Edits to a nanobody against a putative quinol monooxygenase

The target is a putative quinol monooxygenase from Microbacteriaceae, and the binder is a nanobody.

Target sequence: MPTEIITLTVQPGRRAEFLQKVAETGPAYLAQPGVQSARFFTQIDDDDSVLGVIDWASKADLEAAVASPAGQSFLGAIGPLLAGAPAMRLGEAVPA

Starting nanobody sequence: DVQLVESGGGLVQPGGSLRLSCAYSGSITNFDTVDWYRQAPGKERELVAGIKRDKITGADSTNYADSVKGRFTISRDSAKNTVYLQMNSLKPEDTAVYYCNAIYYDDYVFESYWGQGTQVTVSS

The two are predicted to dock like this:
Amino acid sequence: MPTEIITLTVQPGRRAEFLQKVAETGPAYLAQPGVQSARFFTQIDDDDSVLGVIDWASKADLEAAVASPAGQSFLGAIGPLLAGAPAMRLGEAVPA
Amino acid sequence: DVQLVESGGGLVQPGGSLRLSCAYSGSITNFDTVDWYRQAPGKERELVAGIKRDKITGADSTNYADSVKGRFTISRDSAKNTVYLQMNSLKPEDTAVYYCNAIYYDDYVFESYWGQGTQVTVSS
């Protein structure tokens, strides 16, 4: 069950607006098949950064959700607020 | 450590009623939005009903898919950390796995969680 770890650099002064866009447009994207949970955080000691953690049922589900109309609408809504390309890594949880 | 557990599904005849529960526990109990979705075999997951807390007034507002308006009612019992979906006048078309989704957000975080789902089957 892959976990997507994301670092997003937001345009200076627009982080609150970015989180609002996540609240407005994110639910439809995060309702796509295979999303198990999603958490976004303001980064401590970096006022321009947001951290994201999304648990997916499979990598294929992630790819399909991004390609979906809801995924494209979400990315289109947040894209103008970003200062650059998101840094994304996909990993598997290590058992406790 | 957040958990959402759906319950109350089952087999029912057309015209019957069921009440689904979405019980939430863990580090978050003051969710801003709790939605019910459903997914029938071979179909996409669709929003059924939602309940949203106004952050300023604290008042809840509700919304429904057109296909369930007048038949389904969503409600929240904050003291029990539970959201209910009362489903009346059930039709075969309501057959699906029903999932709850809960969202919390503030100035620092946005968090979205899903339950495991509960099966509702409407058949004679």

Every structure and every binding result described here comes from a computer model; none was measured in a laboratory.

1. The first mutant carries the edit E111Q and is compared with the starting nanobody, which serves as the baseline. Binder residues are counted straight along the chain, and position 111 lies in CDR3, the third binding loop. There, the binder's E111 rests against the target's R39 and forms a salt bridge with it. The edit is disfavored by the calculation. The model finds no dependable placement for Q111, so its new contacts cannot be read. A likely reason is charge: glutamine is close to glutamate in size but neutral, so it cannot keep the salt bridge. The baseline is unchanged.

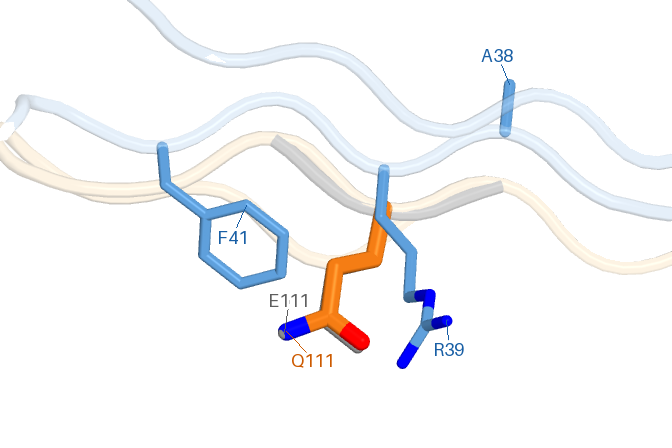
Close-up of E111Q, with the old side chain in gray, the new one in orange and the target's A38, R39 and F41 in blue. The close-ups each come from a single predicted structure, whose polar contacts are dashed; some don't hold up in repeat predictions, and the text doesn't count them.

2. The next mutant carries Y105S, also in CDR3. In the baseline, the binder's Y105 lies against A23, a small residue on a target helix. With serine there, the modelled interaction gets stronger. S105 itself makes only marginal contact with A23, while the binder's F110, elsewhere in the loop, gains a contact with the target's P27. Perhaps a bulky ring at 105 is simply not needed beside so small a residue, though the contacts do not prove it. Y105S is carried forward into the baseline.

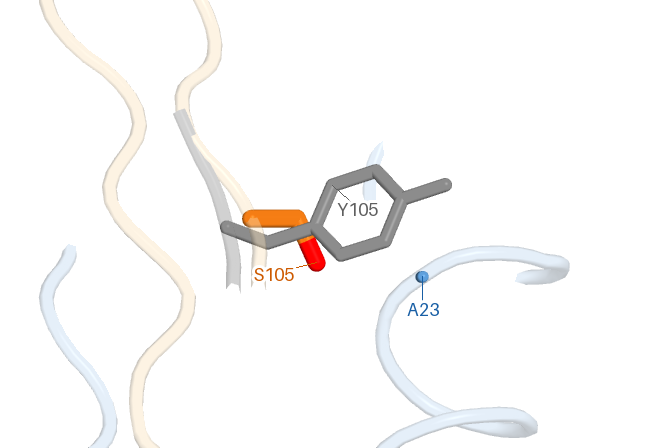
Close-up of Y105S, with the target's A23.

3. Y113S is tried at the far end of CDR3. The binder's Y113 packs against the target's S37 and R39, neighbors on a strand, and also hydrogen-bonds to R39. The mutant ranks about level with the baseline. S113 only grazes the target's Q36 and S37, and the hydrogen bond to R39 is gone. Serine is much smaller than tyrosine, which accounts for the thinner contact, but the contacts do not explain why losing them costs so little in the prediction. With no gain, the edit is not kept, and Y113 stays.

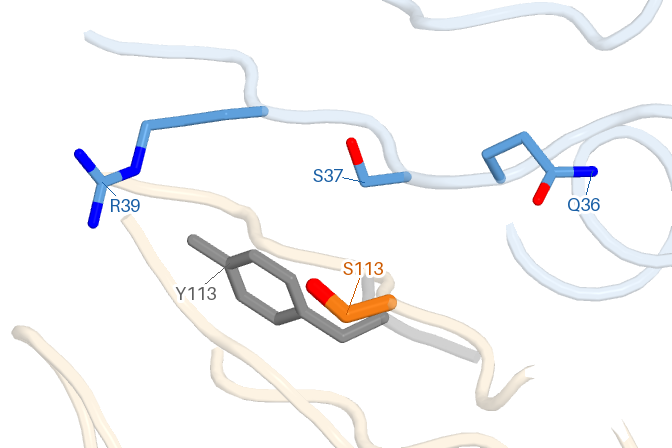
Close-up of Y113S, with the target's Q36, S37 and R39.

4. Position 111 comes up again, this time with E111F. The baseline still has E111, paired with the target's R39 through packing and a salt bridge. The modelled interface improves with phenylalanine, even though the salt bridge is lost. F111 packs on R39 and also reaches the target's F41, two positions along the same strand. The probable reason is that an aromatic, nonpolar side chain suits F41 while still lying against R39. The baseline now carries E111F alongside Y105S.

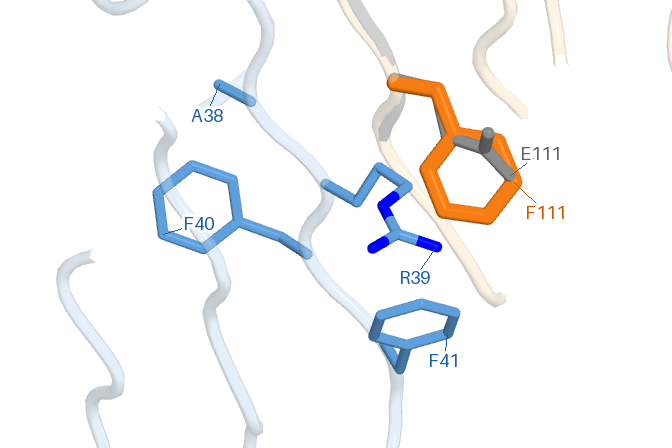
Close-up of E111F, with the target's A38, R39, F40 and F41.

5. F110L changes the neighboring CDR3 residue. The binder's F110 sits among the target's V22, A23 and P27, all from helices, and F40 from a strand; its backbone also hydrogen-bonds with the backbone of F40. This mutant ranks far lower than the baseline. L110 keeps the backbone bond and its packing on A23 and F40, but no longer touches V22 or P27. Leucine is nonpolar too, but it is smaller and has no ring, so it probably fills this greasy site less well. F110 stays.

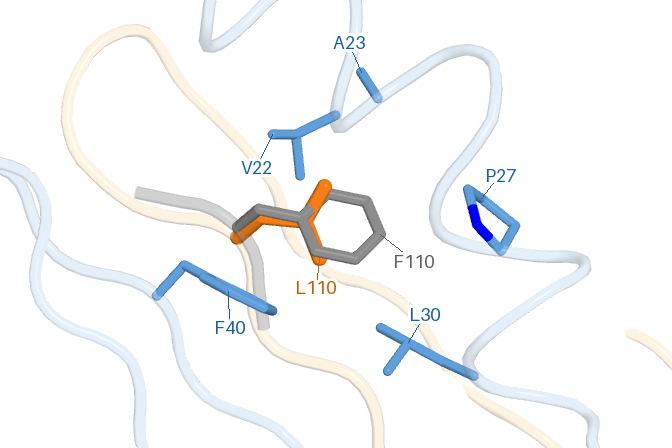
Close-up of F110L, with the target's V22, A23, P27, L30 and F40.

6. In F111T, the phenylalanine now at position 111, which packs on the target's R39 and F41, gives way to threonine. The modelled interaction gets much weaker. T111 still packs on R39, but its contact with F41 has disappeared. Threonine is small and partly polar, so it likely offers too little nonpolar surface to replace the ring. The baseline keeps F111.

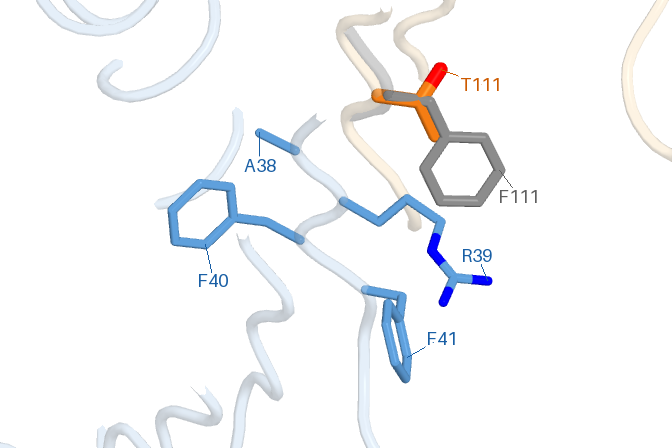
Close-up of F111T, with the target's A38, R39, F40 and F41.

7. S105Y puts back the tyrosine found in the starting nanobody, now in a baseline that also has F111. The serine being replaced makes only slight contact with the target's A23. The edit is disfavored by the calculation. Y105 makes no lasting contact with the target in the model, so its extra size appears to bring nothing useful. This agrees with the earlier exchange at the same position, although the contacts do not show what the tyrosine disturbs. S105 remains.

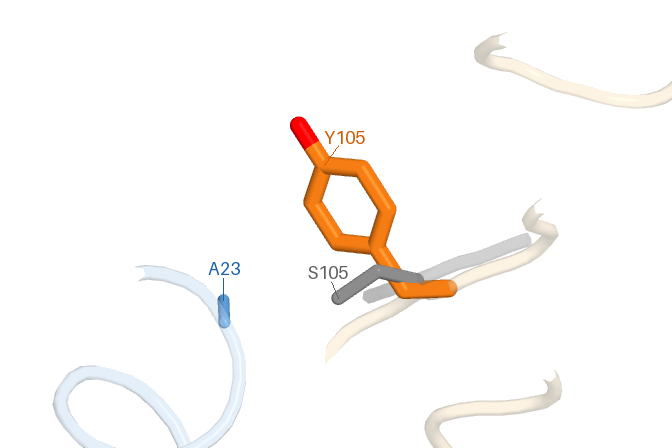
Close-up of S105Y, with the target's A23.

8. V109P affects a CDR3 residue between two others, Y108 and F110, whose backbones hydrogen-bond with the target. The binder's V109 packs on the target's F41. The modelled interface deteriorates badly. P109 has no position the model can be sure of, so no new contacts can be described. Proline is rigid and lacks the backbone hydrogen that other residues have, which may upset this stretch of the loop. V109 is retained.

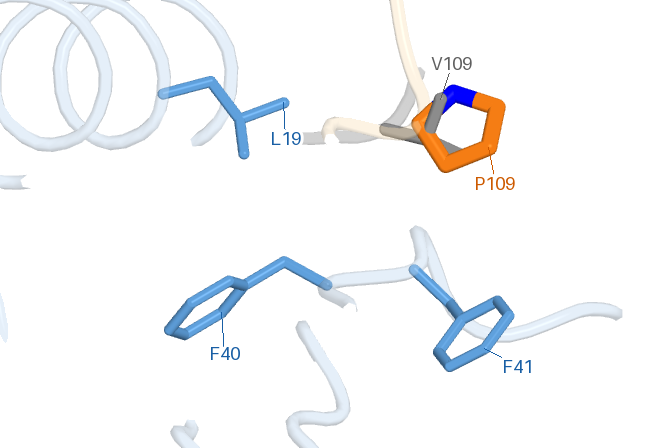
Close-up of V109P, with the target's L19, F40 and F41.

9. With I103F, the edit moves to the early part of CDR3, where the binder's I103 packs on the target's P27. The mutant is strongly disfavored by the calculation. The placement of F103 is uncertain, so its contacts cannot be compared with those of isoleucine. Both side chains are nonpolar, which makes size the likelier problem: the phenylalanine ring is larger and may not fit where isoleucine does. The baseline keeps I103.

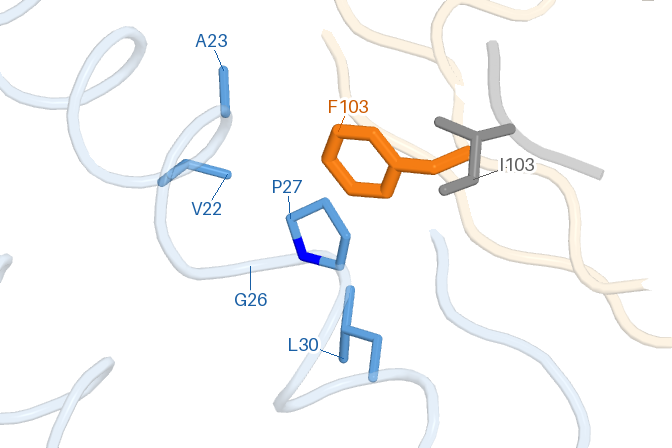
Close-up of I103F, with the target's V22, A23, G26, P27 and L30.

10. Y113H returns to the end of CDR3. In the current baseline, the binder's Y113 packs on the target's S37 and R39. With histidine, the mutant ranks far below the baseline. The model gives no trustworthy position for H113. Histidine is smaller and more polar than tyrosine, but so is serine, which came out about level here, so neither property explains the result. The reason stays open, and Y113 stays in place.

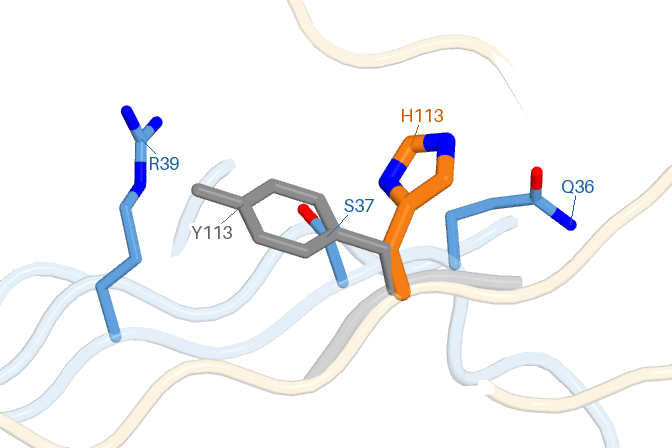
Close-up of Y113H, with the target's Q36, S37 and R39.

11. F110I tests another nonpolar side chain where the binder's F110 packs on the target's V22, A23, P27 and F40. The modelled interaction gets weaker. I110 keeps the backbone hydrogen bond with F40 and the packing on V22, and gains a contact with the target's L19, but loses its packing on A23, P27 and F40. As with leucine, the smaller side chain without a ring probably covers less of the site. The baseline is unchanged.

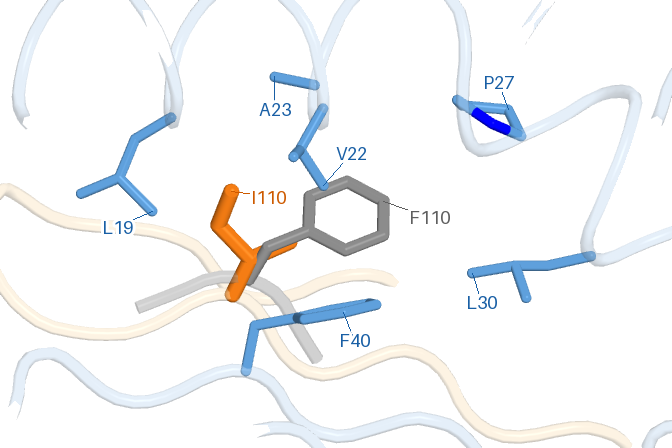
Close-up of F110I, with the target's L19, V22, A23, P27, L30 and F40.

12. F111L keeps position 111 nonpolar but removes the ring that packs on the target's R39 and F41. The mutant ranks lower than the baseline. L111 nevertheless touches the same two residues, so the list of contacts alone does not account for the drop. The loss of the aromatic ring is a reasonable suspect, since leucine is otherwise greasy as well. F111 is kept.

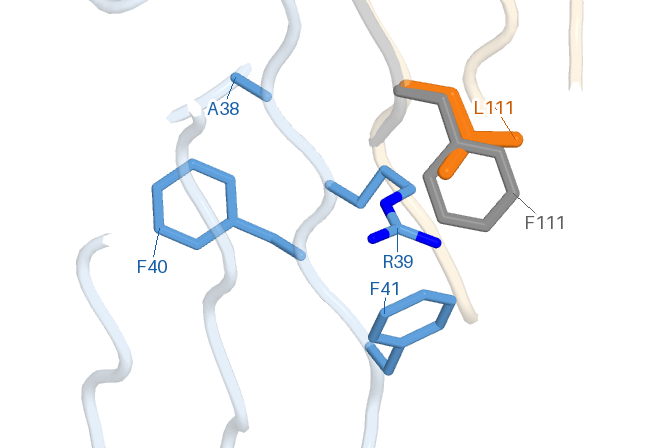
Close-up of F111L, with the target's A38, R39, F40 and F41.

13. S112L replaces a small polar CDR3 residue with a larger nonpolar one. The binder's S112 meets the target only through a hydrogen bond between its backbone and that of A38. The edit is favored by the calculation. L112 keeps that bond and adds packing on L30, a target helix residue, while the binder's framework residue Y37 loses its contact with the target's A31. The gain probably comes from pairing one nonpolar side chain with another. S112L joins Y105S and E111F in the baseline.

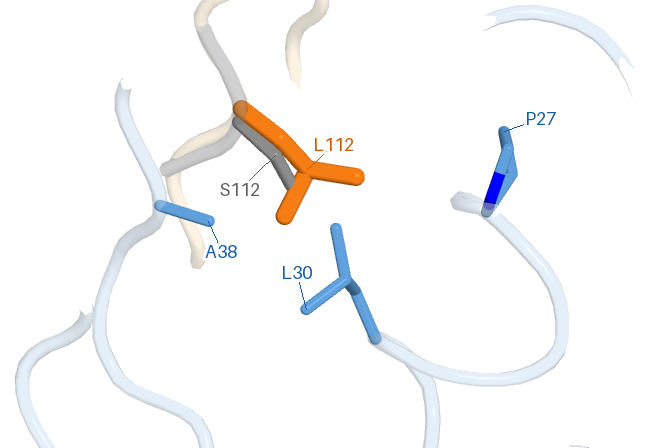
Close-up of S112L, with the target's P27, L30 and A38.

14. F111W exchanges one aromatic side chain for a bigger one at the position that packs on the target's R39 and F41. The modelled interface deteriorates. W111 stays against R39 but loses F41. Tryptophan is aromatic, so a ring by itself is evidently not enough in the model; its greater bulk may keep it from settling as phenylalanine does. F111 remains in the baseline.

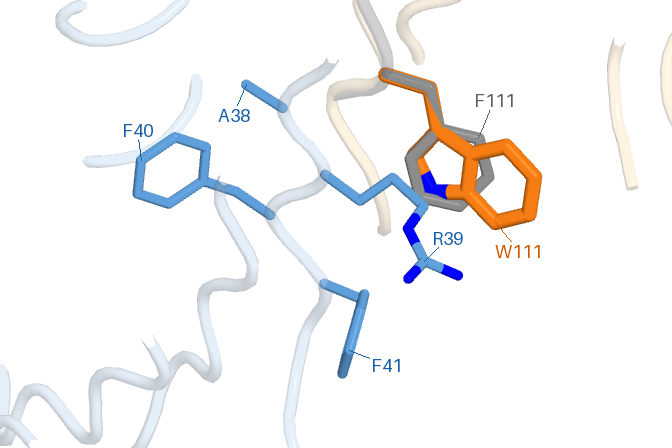
Close-up of F111W, with the target's A38, R39, F40 and F41.

15. F110V places a still smaller nonpolar residue where the binder's F110 packs on the target's V22, A23, P27 and F40. The modelled interaction gets far weaker. V110 packs on L19 and V22 and keeps the backbone hydrogen bond with F40, but its side chain no longer meets A23, P27 or F40. Valine is probably too small to fill the space that the ring occupies. The baseline holds on to F110.

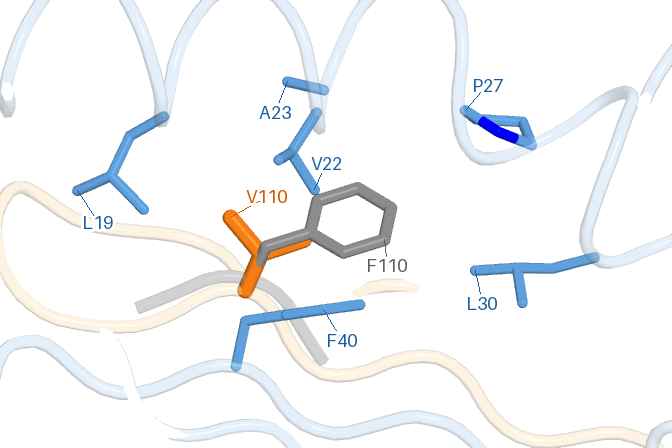
Close-up of F110V, with the target's L19, V22, A23, P27, L30 and F40.

16. Y108G strips the side chain from a CDR3 residue whose listed contacts all come from its backbone: two hydrogen bonds to the target's T42, one of them to T42's own backbone. The mutant is heavily disfavored by the calculation, yet G108 keeps both bonds. The contacts therefore do not explain the loss. Glycine is unusually flexible, and a looser loop is one possible cause. Y108 stays.

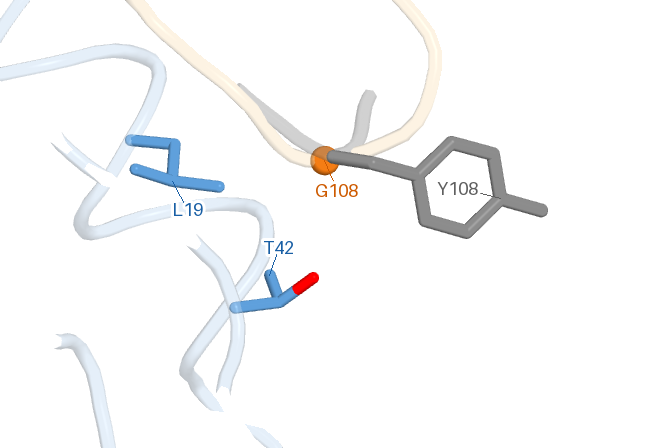
Close-up of Y108G, with the target's L19 and T42.

17. V109W sets a large aromatic side chain where the binder's V109 packs on the target's F41. The mutant ranks far lower than the baseline, although W109 still packs on F41. Keeping that contact is clearly not sufficient in the model. Tryptophan is much larger than valine, and the site may not have room for it. V109 is kept.

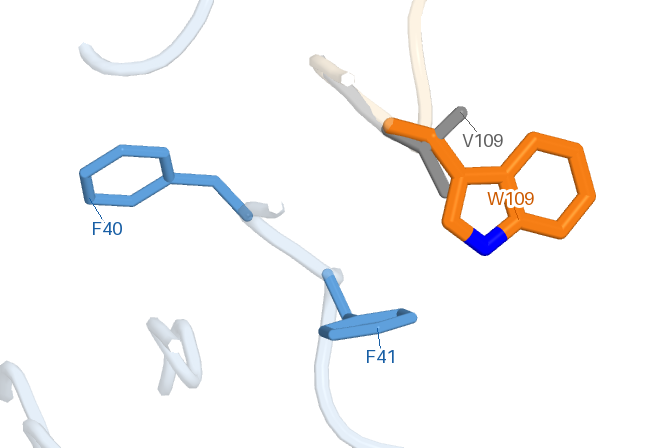
Close-up of V109W, with the target's F40 and F41.

The best design overall is the baseline as it now stands, with Y105S, E111F and S112L. It is predicted to bind far better than the starting nanobody, and the model is confident of its interface.

Final nanobody sequence: DVQLVESGGGLVQPGGSLRLSCAYSGSITNFDTVDWYRQAPGKERELVAGIKRDKITGADSTNYADSVKGRFTISRDSAKNTVYLQMNSLKPEDTAVYYCNAIYSDDYVFFLYWGQGTQVTVSS

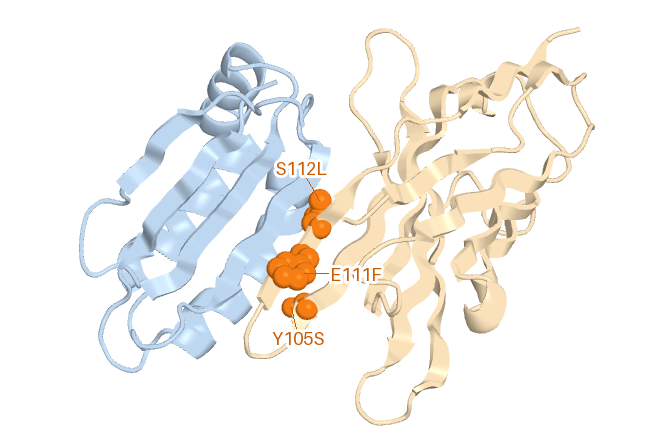
The whole final complex, with the target in pale blue, the binder in pale orange and the side chains that differ from the start as orange spheres.

What this target wants from a binder, according to these predictions, is a mostly nonpolar CDR3 laid along the strand from Q36 to T42 and against the nearby helices. The center is binder position 110, where phenylalanine is favored: leucine, isoleucine and valine all rank lower, even with the backbone bond to F40 intact. Next to it, position 111 also favors phenylalanine, which meets R39 and F41. Glutamate's salt bridge with R39 is a weaker choice there, and glutamine, threonine, leucine and tryptophan fall short too, so neither greasiness nor an aromatic ring is enough alone.

Position 112 favors leucine over serine, probably for its contact with L30, though no other side chain was tried. Positions 103 and 109 favor the modest nonpolar residues already present, isoleucine against P27 and valine against F41. Phenylalanine at 103 and either proline or tryptophan at 109 are best avoided. At 105, small serine is favored over tyrosine in both backgrounds tried.

Two positions call for more caution. Tyrosine is favored over glycine at 108, for reasons the contacts do not show. At 113, tyrosine and serine come out about even while histidine is much worse, so the safest reading is to avoid histidine. The framework residue W114 packs on the target's A31, V35 and Q36, and its side chain hydrogen-bonds to the backbone of L30; it was never changed, so its importance is untested.

The broader lesson is that contacts are a guide and not a score. Some mutants keep every listed contact and still rank lower, and the E111F edit gives up a salt bridge and ranks higher. For this site, the predictions favor side chains matched in size as well as in polarity.